# A nanobody against a Tepidamorphaceae cholesterol transport system auxiliary component

The starting design is a nanobody (VHH) that sits against the C-terminal end and neighbouring strands and loops of its target, a cholesterol transport system auxiliary component from Tepidamorphaceae. All structures are model-generated, and all binding effects are predicted from them rather than measured.

Target sequence: MLACVLMVGGCALGAKPAPATFDLAAPRSVPGSGSTSIQFAVTEPTVVGALNSERIVVRPAPAAITYLSGAQWSDRAPKLVQARLIDTFRNSGRVRSVGMPGGAVVNDIGLVTDLQDFHIDAQQGIAVVTIAVRIVSDQSGRVIASRTFTASTPISGSRAEDMVAALNASFDKVATDLVVWTLDRI

Starting nanobody: QVQLQESGGGLVQPGGSLRLSCTASESLDSLLFMGWYRQISGKERELVARIFIDVGKADYSDSVKGRFTITRDNTKNTVYLQMNSLKRGDTAVYYCNATSYRDDELRKIWGQGTQVTVSS

Here is the predicted structure of the unmutated complex.
């Protein structure tokens, strides 16, 4: 039908602009001194489906989920967080070996992580980051230590840049505390 | 609470050797780390060597690598610090340390300290 051809043309012309793409930055330094010879891997965080994408999660109400329009992360959120946690360990200057699982390196322990919050809370006007971590022995499978880290940061404006900045500030606090806590225990 | 009983130490000439021992009042398996710190006169307490109990891997300060060796005997709940090629700069009070993780808290337990003197 000729009308379907016009509708197909309209659909092609209705293609959305590419979203603004944001990276996540790791803290450049971490307090503390000393080093560890422990070799370890940081797993990709487990997540719920809403966080398992490049989209930036917004909670307009406690039980509601939507996404920031016109903006996205540079990678799936759990992979991005994994990479930036590894970067934070490296920036500490206190580790000899840290990386992703599955390489040729034999690890002494694994850091098993769960990304519980990585979103904008629209009602409170804050960015929330929550990461749970377990230090797990590769030899025994025993959980050596575990803790959950959370931080929130007020959002300073209404643009995507302001929300990403607040998320990164909350991530900086969580990553710093997680790395300090971990390095005191390995 | 874990109690630590230290032994060893004393006076030795440069180039000599000493062995320190430290016995925990309970199984080493309940600990995260066990090891030795030292306090050189006029300085803050510094790590010498420690062992990560679950893994069995040791960390050493740069100043003692290749000269000191930390080992453990789980049947005796004891760690040993073999100190070889001793230098005058190793003169210090050596403190055994045990670190445990319980109820979301790190707890550090210290021995009374053992004097090591390296002099001719």
């Amino acid at each position: 039908m000729l009308a379907c051809v016009l509708m197909v043309g309209g659909c092609a012309l209705g293609a959305k602009p590419a979203p603004a793409t944001f990276d996540l930055a790791a803290p450049r330094s971490v307090p503390g001194s000393g080093s560890t010879s422990i070799q370890f891997a940081v797993t990709e965080p487990t997540v719920v489906g809403a966080l398992n994408s490049e989209r930036i999660v917004v909670r307009p109400a406690p039980a509601a989920i939507t996404y920031l329009s016109g903006a996205q992360w540079s990678d799936r959120a759990p992979k991005l967080v994994q990479a930036r946690l590894i970067d934070t360990f490296r920036n500490s200057g206190r580790v000899r070996s840290v990386g992703m699982p599955g390489g040729a390196v034999v690890n002494d322990i694994g850091l098993v992580t769960d990304l519980q919050d990585f979103h904008i809370d629209a009602q409170q006007g804050i960015a929330v980051v929550t990461i749970a971590v377990r230090i797990v022995s590769d030899q025994s499978g025993r959980v050596i230590a575990s803790r959950t880290f959370t931080a929130s940061t007020p959002i300073s404006g209404s643009r995507a840049e302001d929300m990403v900045a607040a998320l990164n500030a909350s991530f900086d606090k969580v990553a710093t505390d997680l790395v300090v806590w971990t390095l005191d225990r390995i | 609470q874990v109690q630590l009983q230290e032994s060893g130490g004393g006076l030795v000439q440069p180039g000599g050797s000493l062995r320190l021992s430290c016995t925990a009042s309970e199984s080493l398996d309940s600990l995260l780390f066990m090891g030795w710190y030292r306090q050189i006169s006029g300085k803050e307490r510094e790590l010498v060597a420690r062992i990560f109990i679950d893994v069995g891997k040791a960390d050493y300060s740069d100043s003692v690598k290749g000269r000191f060796t930390i080992t453990r005997d789980n049947t005796k709940n004891t760690v040993y610090l073999q100190m070889n090629s001793l230098k005058r700069g190793d003169t210090a009070v050596y403190y055994c340390n045990a670190t445990s993780y319980r109820d979301d808290e790190l707890r550090k337990i210290w021995g009374q300290g053992t004097q090591v003197t390296v002099s001719s």

Numbering runs sequentially along each chain, without an antibody scheme. In the nanobody's CDR1, L32 and F33 rest on target R185, with F33 also touching I186. In CDR2, F52 lies against target I38, I144 and I186, while D54 and K57 form salt bridges with target R142 and D108. CDR3 extends across target A145 to R147 and the helix bearing W181, D184 and R185.

Each variant carries one nanobody mutation and is compared with the incumbent, the best design up to that point.

## 1. F33Y

Versus the starting design, the F33Y variant is predicted to be a much weaker binder. The original CDR1 phenylalanine lies against target R185 and I186. Tyrosine adds only a hydroxyl, yet the variant has no reliable modelled pose, so its contacts are unknown. The site may be sensitive to side-chain shape.

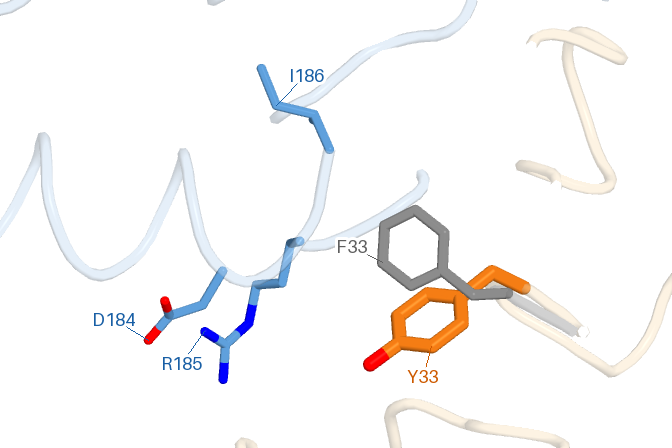
F33Y near target D184, R185 and I186, with the old side chain in gray, the new one in orange and target residues in blue. Here and below, any dashes link polar atoms that lie close in one sampled model; some don't hold up in repeat predictions, and the text doesn't count them.

## 2. D104F

Predicted affinity after D104F stands far below that of the incumbent. In CDR3, D104 hydrogen-bonds through its backbone to target R147. Phenylalanine retains that backbone but puts a bulky, uncharged ring near an arginine, which may suit the location less well than an acid. The variant cannot be placed with confidence, leaving this explanation tentative.

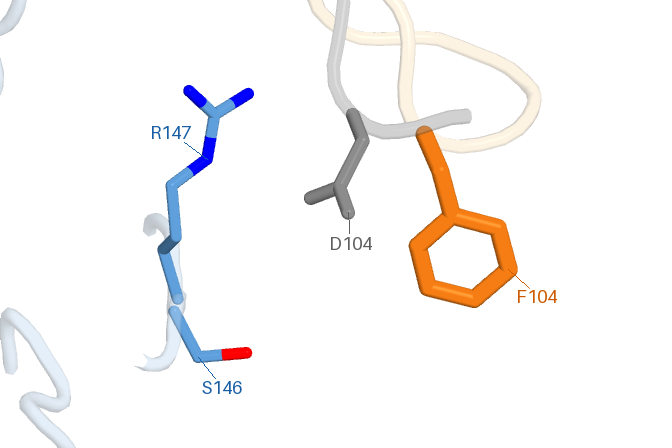
D104F near target S146 and R147, with the variant laid onto the earlier design's pose.

## 3. L32R

The L32R mutation lowers the computed affinity. The CDR1 leucine rests against target R185, whereas arginine contacts target I144 and hydrogen-bonds to its backbone. It also brings a positive charge close to R185, and nanobody Y101 loses its contacts with target A145 and S146. The new hydrogen bond apparently does not make up for the displaced packing.

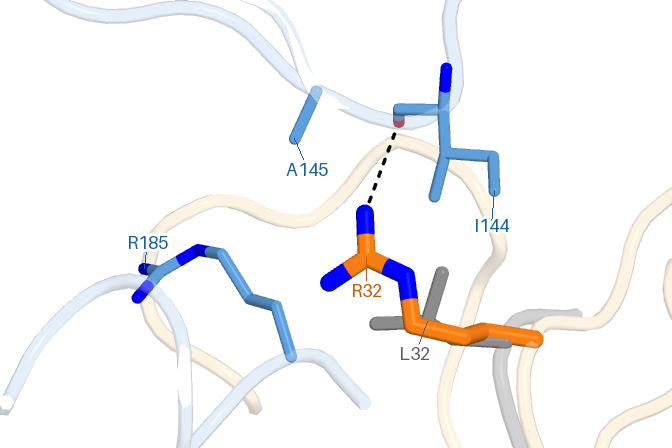
L32R near target I144, A145 and R185.

## 4. F52Y

The F52Y variant's predicted affinity is much lower than the incumbent's. F52, in CDR2, sits among target I38, I144 and I186. A hydroxyl in such hydrocarbon surroundings could crowd its neighbours or shed water without finding a hydrogen-bond partner. The modelled pose is too uncertain to show whether either happens.

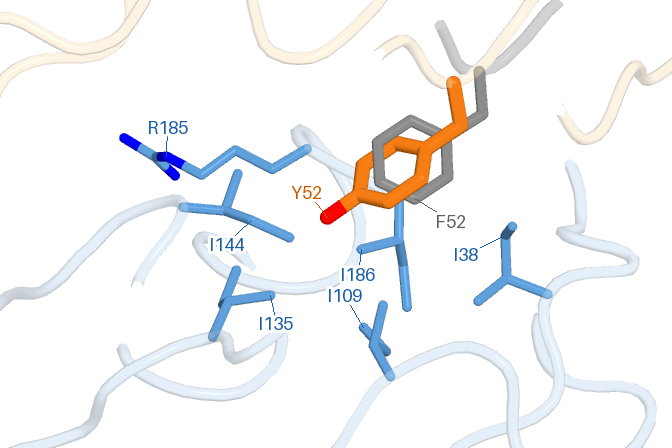
F52Y near target I38, I109, I135, I144, R185 and I186.

## 5. D54N

D54N is predicted to be affinity-neutral. In CDR2, the aspartate hydrogen-bonds to target S137, forms a salt bridge with R142 and touches I144. Asparagine keeps the I144 contact and hydrogen-bonds to R142, but gives up the salt bridge and the S137 bond. Nanobody D104 meanwhile trades its backbone bond to target R147 for packing and a salt bridge with that residue. These changes may offset each other, and the incumbent stays.

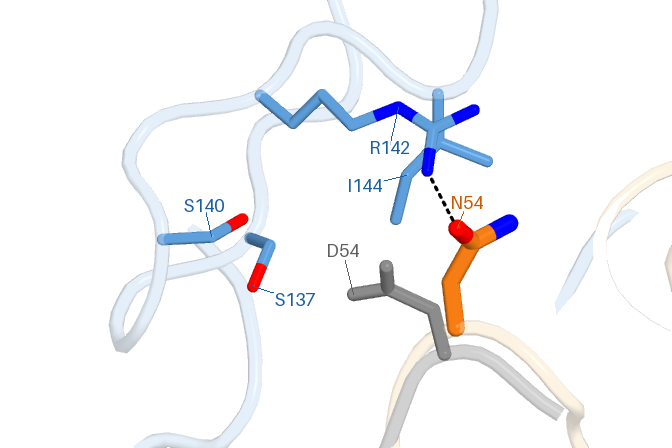
D54N near target S137, S140, R142 and I144.

## 6. D54E

The D54E variant is expected to bind more tightly than the incumbent. Glutamate preserves the aspartate's interactions with target S137, R142 and I144, while adding a hydrogen bond to S140 and closer contact with S137. Elsewhere, nanobody D104 gains a salt bridge with target R147, and nanobody K57 loses its bond to the target S37 backbone.

Since the similarly sized asparagine makes no predicted difference, the benefit plausibly comes from reach: an extra methylene lets the carboxylate engage more of this polar patch. D54E is carried forward.

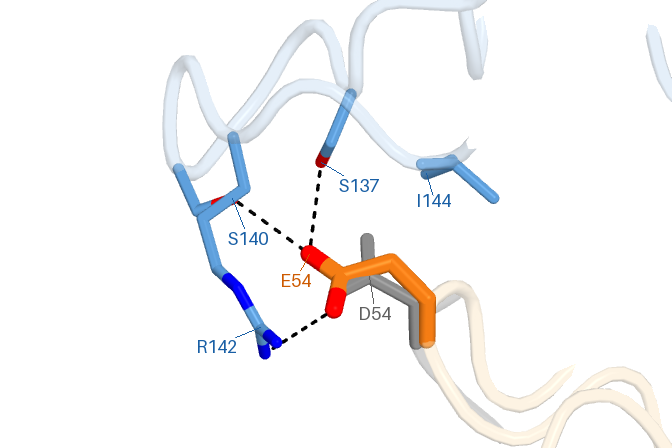
D54E near target S137, S140, R142 and I144.

## 7. S100L

The S100L variant is predicted to be about as good a binder as the incumbent. Neither serine nor leucine at this CDR3 position makes lasting contact with the target. The salt bridge from nanobody D104 to target R147 disappears, but so does a like-charge approach between framework K65 and target R96. The added hydrocarbon seems to have nothing to rest on, and serine is retained.

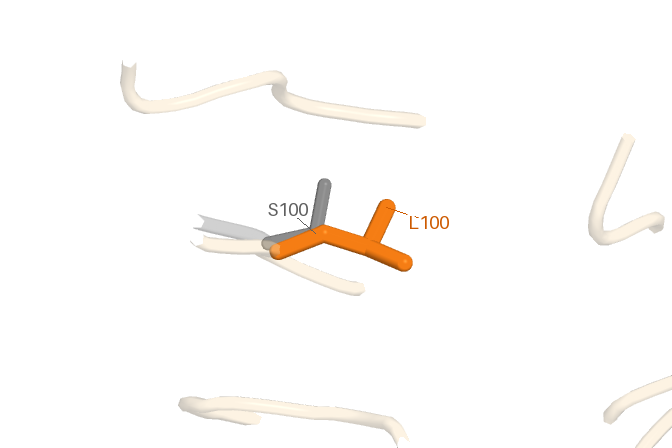
S100L, with no target residue close enough to be drawn.

## 8. F33L

Computed affinity after F33L falls far below the incumbent's. Leucine keeps this CDR1 position hydrophobic but removes the flat ring that lies against target R185 and I186. No dependable pose emerges. Together with the tyrosine result, this suggests that the site depends on phenylalanine's particular shape as well as its nonpolar character.

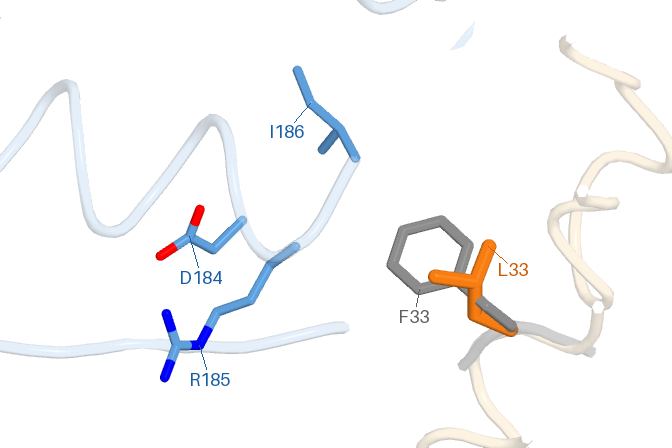
F33L near target D184, R185 and I186, with the variant laid onto the earlier design's pose.

## 9. L106K

The L106K mutation sharply reduces predicted affinity. The CDR3 leucine lies against target D184 and R185. Lysine could in principle pair with D184, but it would replace a branched nonpolar surface with a flexible, positive side chain near target R185 and R147. That is a possible cause only, because the variant's placement remains unresolved.

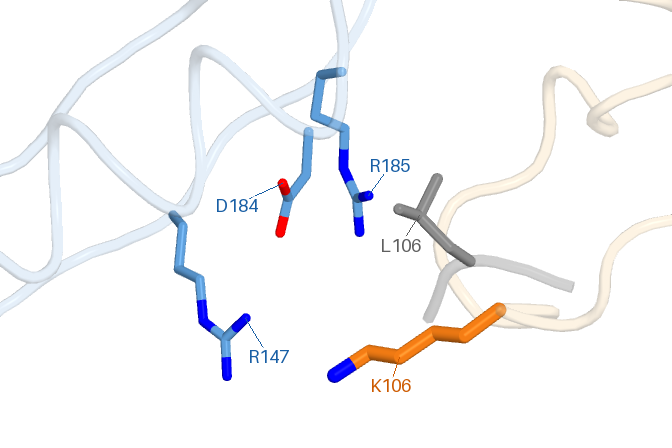
L106K near target R147, D184 and R185.

## 10. Y101D

The Y101D variant's modelled affinity is higher than the incumbent's. The CDR3 tyrosine touches target A145 and R185 and hydrogen-bonds to the S146 backbone. Aspartate gives up A145 and S146 but stays against R185 and forms a salt bridge with it. Nanobody D104 also gains a salt bridge with R185 and a hydrogen bond to target W181.

Charge pairing around this arginine appears to be worth more than the ring's broader coverage. Y101D joins D54E in the incumbent.

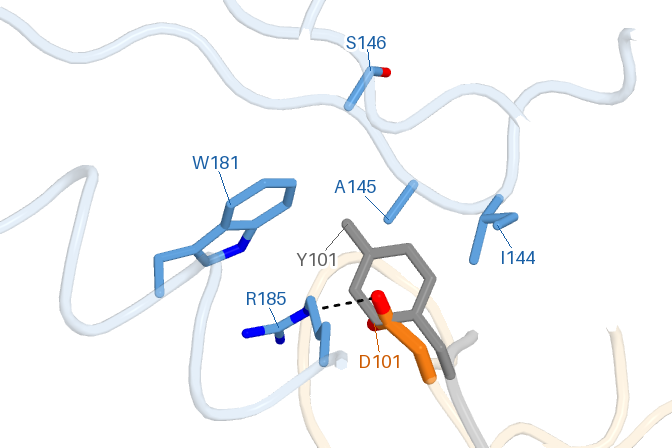
Y101D near target I144, A145, S146, W181 and R185.

## 11. R107Y

R107Y has essentially no effect on predicted affinity. This CDR3 position makes no persistent target contact with either side chain. The salt bridge between nanobody D104 and target R185 is lost without evident cost, which suggests that it is not essential on its own. The mutation is not adopted.

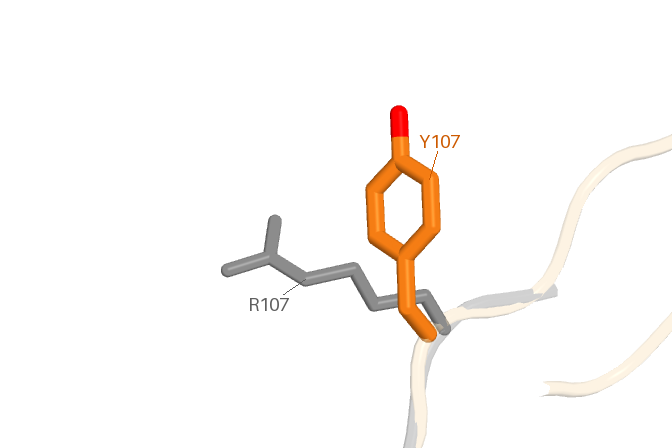
R107Y, with no target residue close enough to be drawn.

## 12. K57L

The K57L variant is expected to bind far more weakly than the incumbent. In the incumbent, this CDR2 lysine contacts target I38 and D108, forms a salt bridge with D108 and hydrogen-bonds to the S37 backbone. Leucine touches S37 and I38 but makes neither polar interaction, and nanobody V55 loses contact with I38. The site seems to need both parts of lysine: a hydrocarbon stem for packing and a charged tip for the acid.

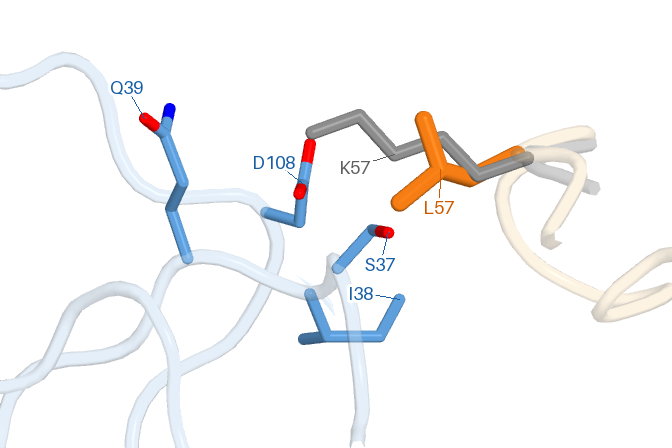
K57L near target S37, I38, Q39 and D108.

## 13. D101I

Versus the incumbent, the D101I variant is predicted to be the weaker binder. Isoleucine still touches target R185 but cannot form the aspartate's salt bridge. Nanobody D104 gains a backbone hydrogen bond to R185, yet loses its salt bridge to that residue, its bond to W181 and its packing against R147. Tyrosine and isoleucine each fare worse than aspartate, supporting the inference that position 101 benefits from negative charge.

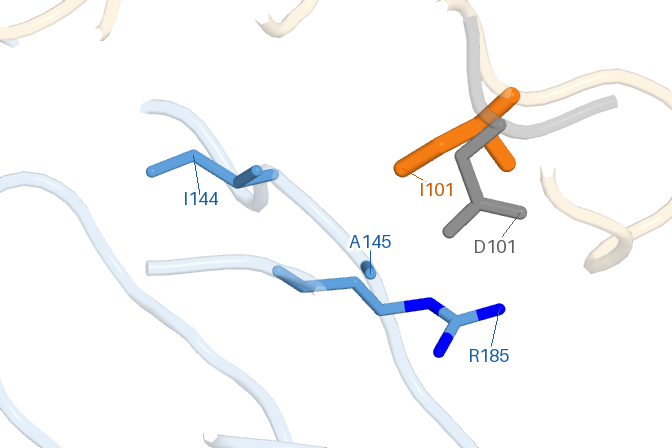
D101I near target I144, A145 and R185.

## 14. L32K

Predicted affinity after L32K stands below that of the incumbent. Like arginine at this CDR1 position, lysine abandons the leucine's contact with target R185, instead touching I144 and hydrogen-bonding to its backbone. No close like-charge approach appears this time. The shared loss of packing on R185 therefore explains the two results more consistently than repulsion alone.

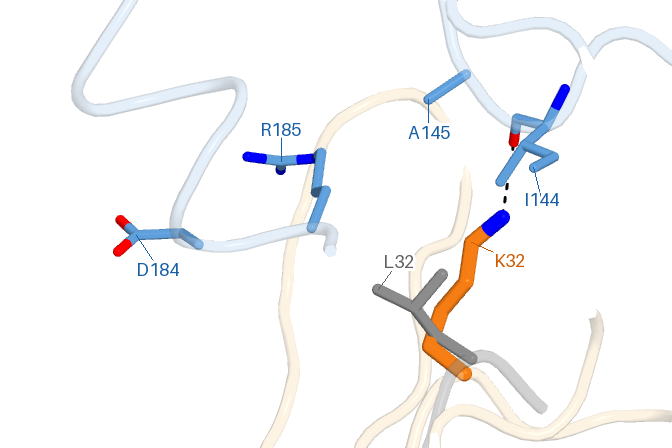
L32K near target I144, A145, D184 and R185.

## 15. F33Y

F33Y, now in an incumbent carrying D54E and Y101D, lowers the computed affinity, though less severely than in the starting design. Here the tyrosine keeps phenylalanine's contacts with target R185 and I186 and adds hydrogen bonds to their backbones. However, nanobody F52 loses contact with target I144. Accommodating the hydroxyl may disturb the adjacent hydrophobic packing by more than the new bonds repay.

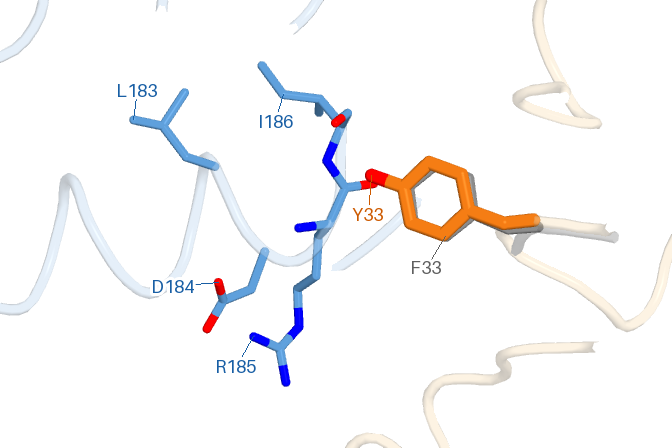
F33Y near target L183, D184, R185 and I186.

## 16. A58L

The A58L variant's predicted affinity is much lower than the incumbent's. Both alanine and leucine at this CDR2 position only graze target S37, so the local contacts do not explain the drop. Nanobody K57 gains contact with S37, but L32 and D101 lose their packing against target R185, and E54 loses its bond to target S137. These scattered losses suggest that the larger side chain shifts the loop or the nanobody's overall seating.

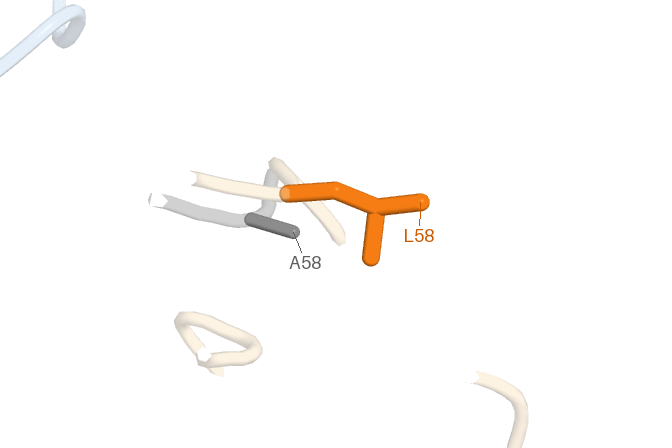
A58L, with no target residue close enough to be drawn.

## The final design

The best design carries D54E and Y101D. It is predicted to bind far more strongly than the starting nanobody, and its interface is modelled with confidence.

Final nanobody: QVQLQESGGGLVQPGGSLRLSCTASESLDSLLFMGWYRQISGKERELVARIFIEVGKADYSDSVKGRFTITRDNTKNTVYLQMNSLKRGDTAVYYCNATSDRDDELRKIWGQGTQVTVSS

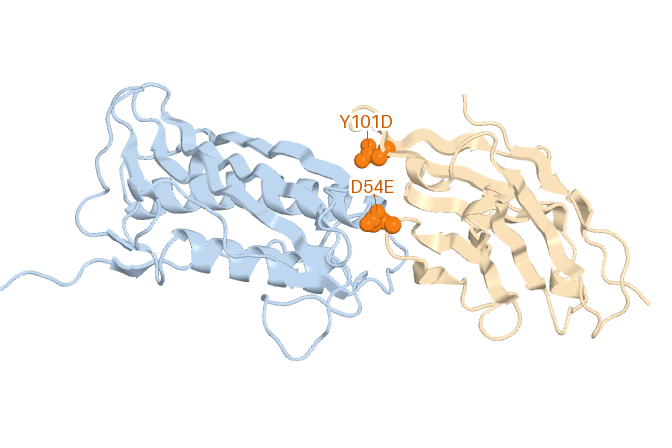
The whole final complex, with the target in pale blue, the nanobody in pale orange and the side chains that differ from the start as orange spheres.

## What the target wants from a binder

The predictions favor a closely fitted nonpolar centre. Nanobody F52 covers target I38, I144 and I186, while L32, F33 and L106 gather around target R185. Phenylalanine is preferred to the alternatives tried at positions 33 and 52, and leucine to positive side chains at 32 and 106.

Around this centre, they favor complementary charges with suitable reach: glutamate at nanobody position 54 for target S137, S140 and R142; aspartate at 101 for R185; aspartate at 104 for R147 and W181; and lysine at 57 for D108. Nanobody R50, V55 and D59 also contact the target, but their preferences are untested.

The predictions argue against adding hydroxyls to the phenylalanines, replacing the charged residues at 57, 101 or 104 with hydrophobic ones, and enlarging A58 to leucine. The mutations tried at 100 and 107, which lie away from the target, offer no predicted gain.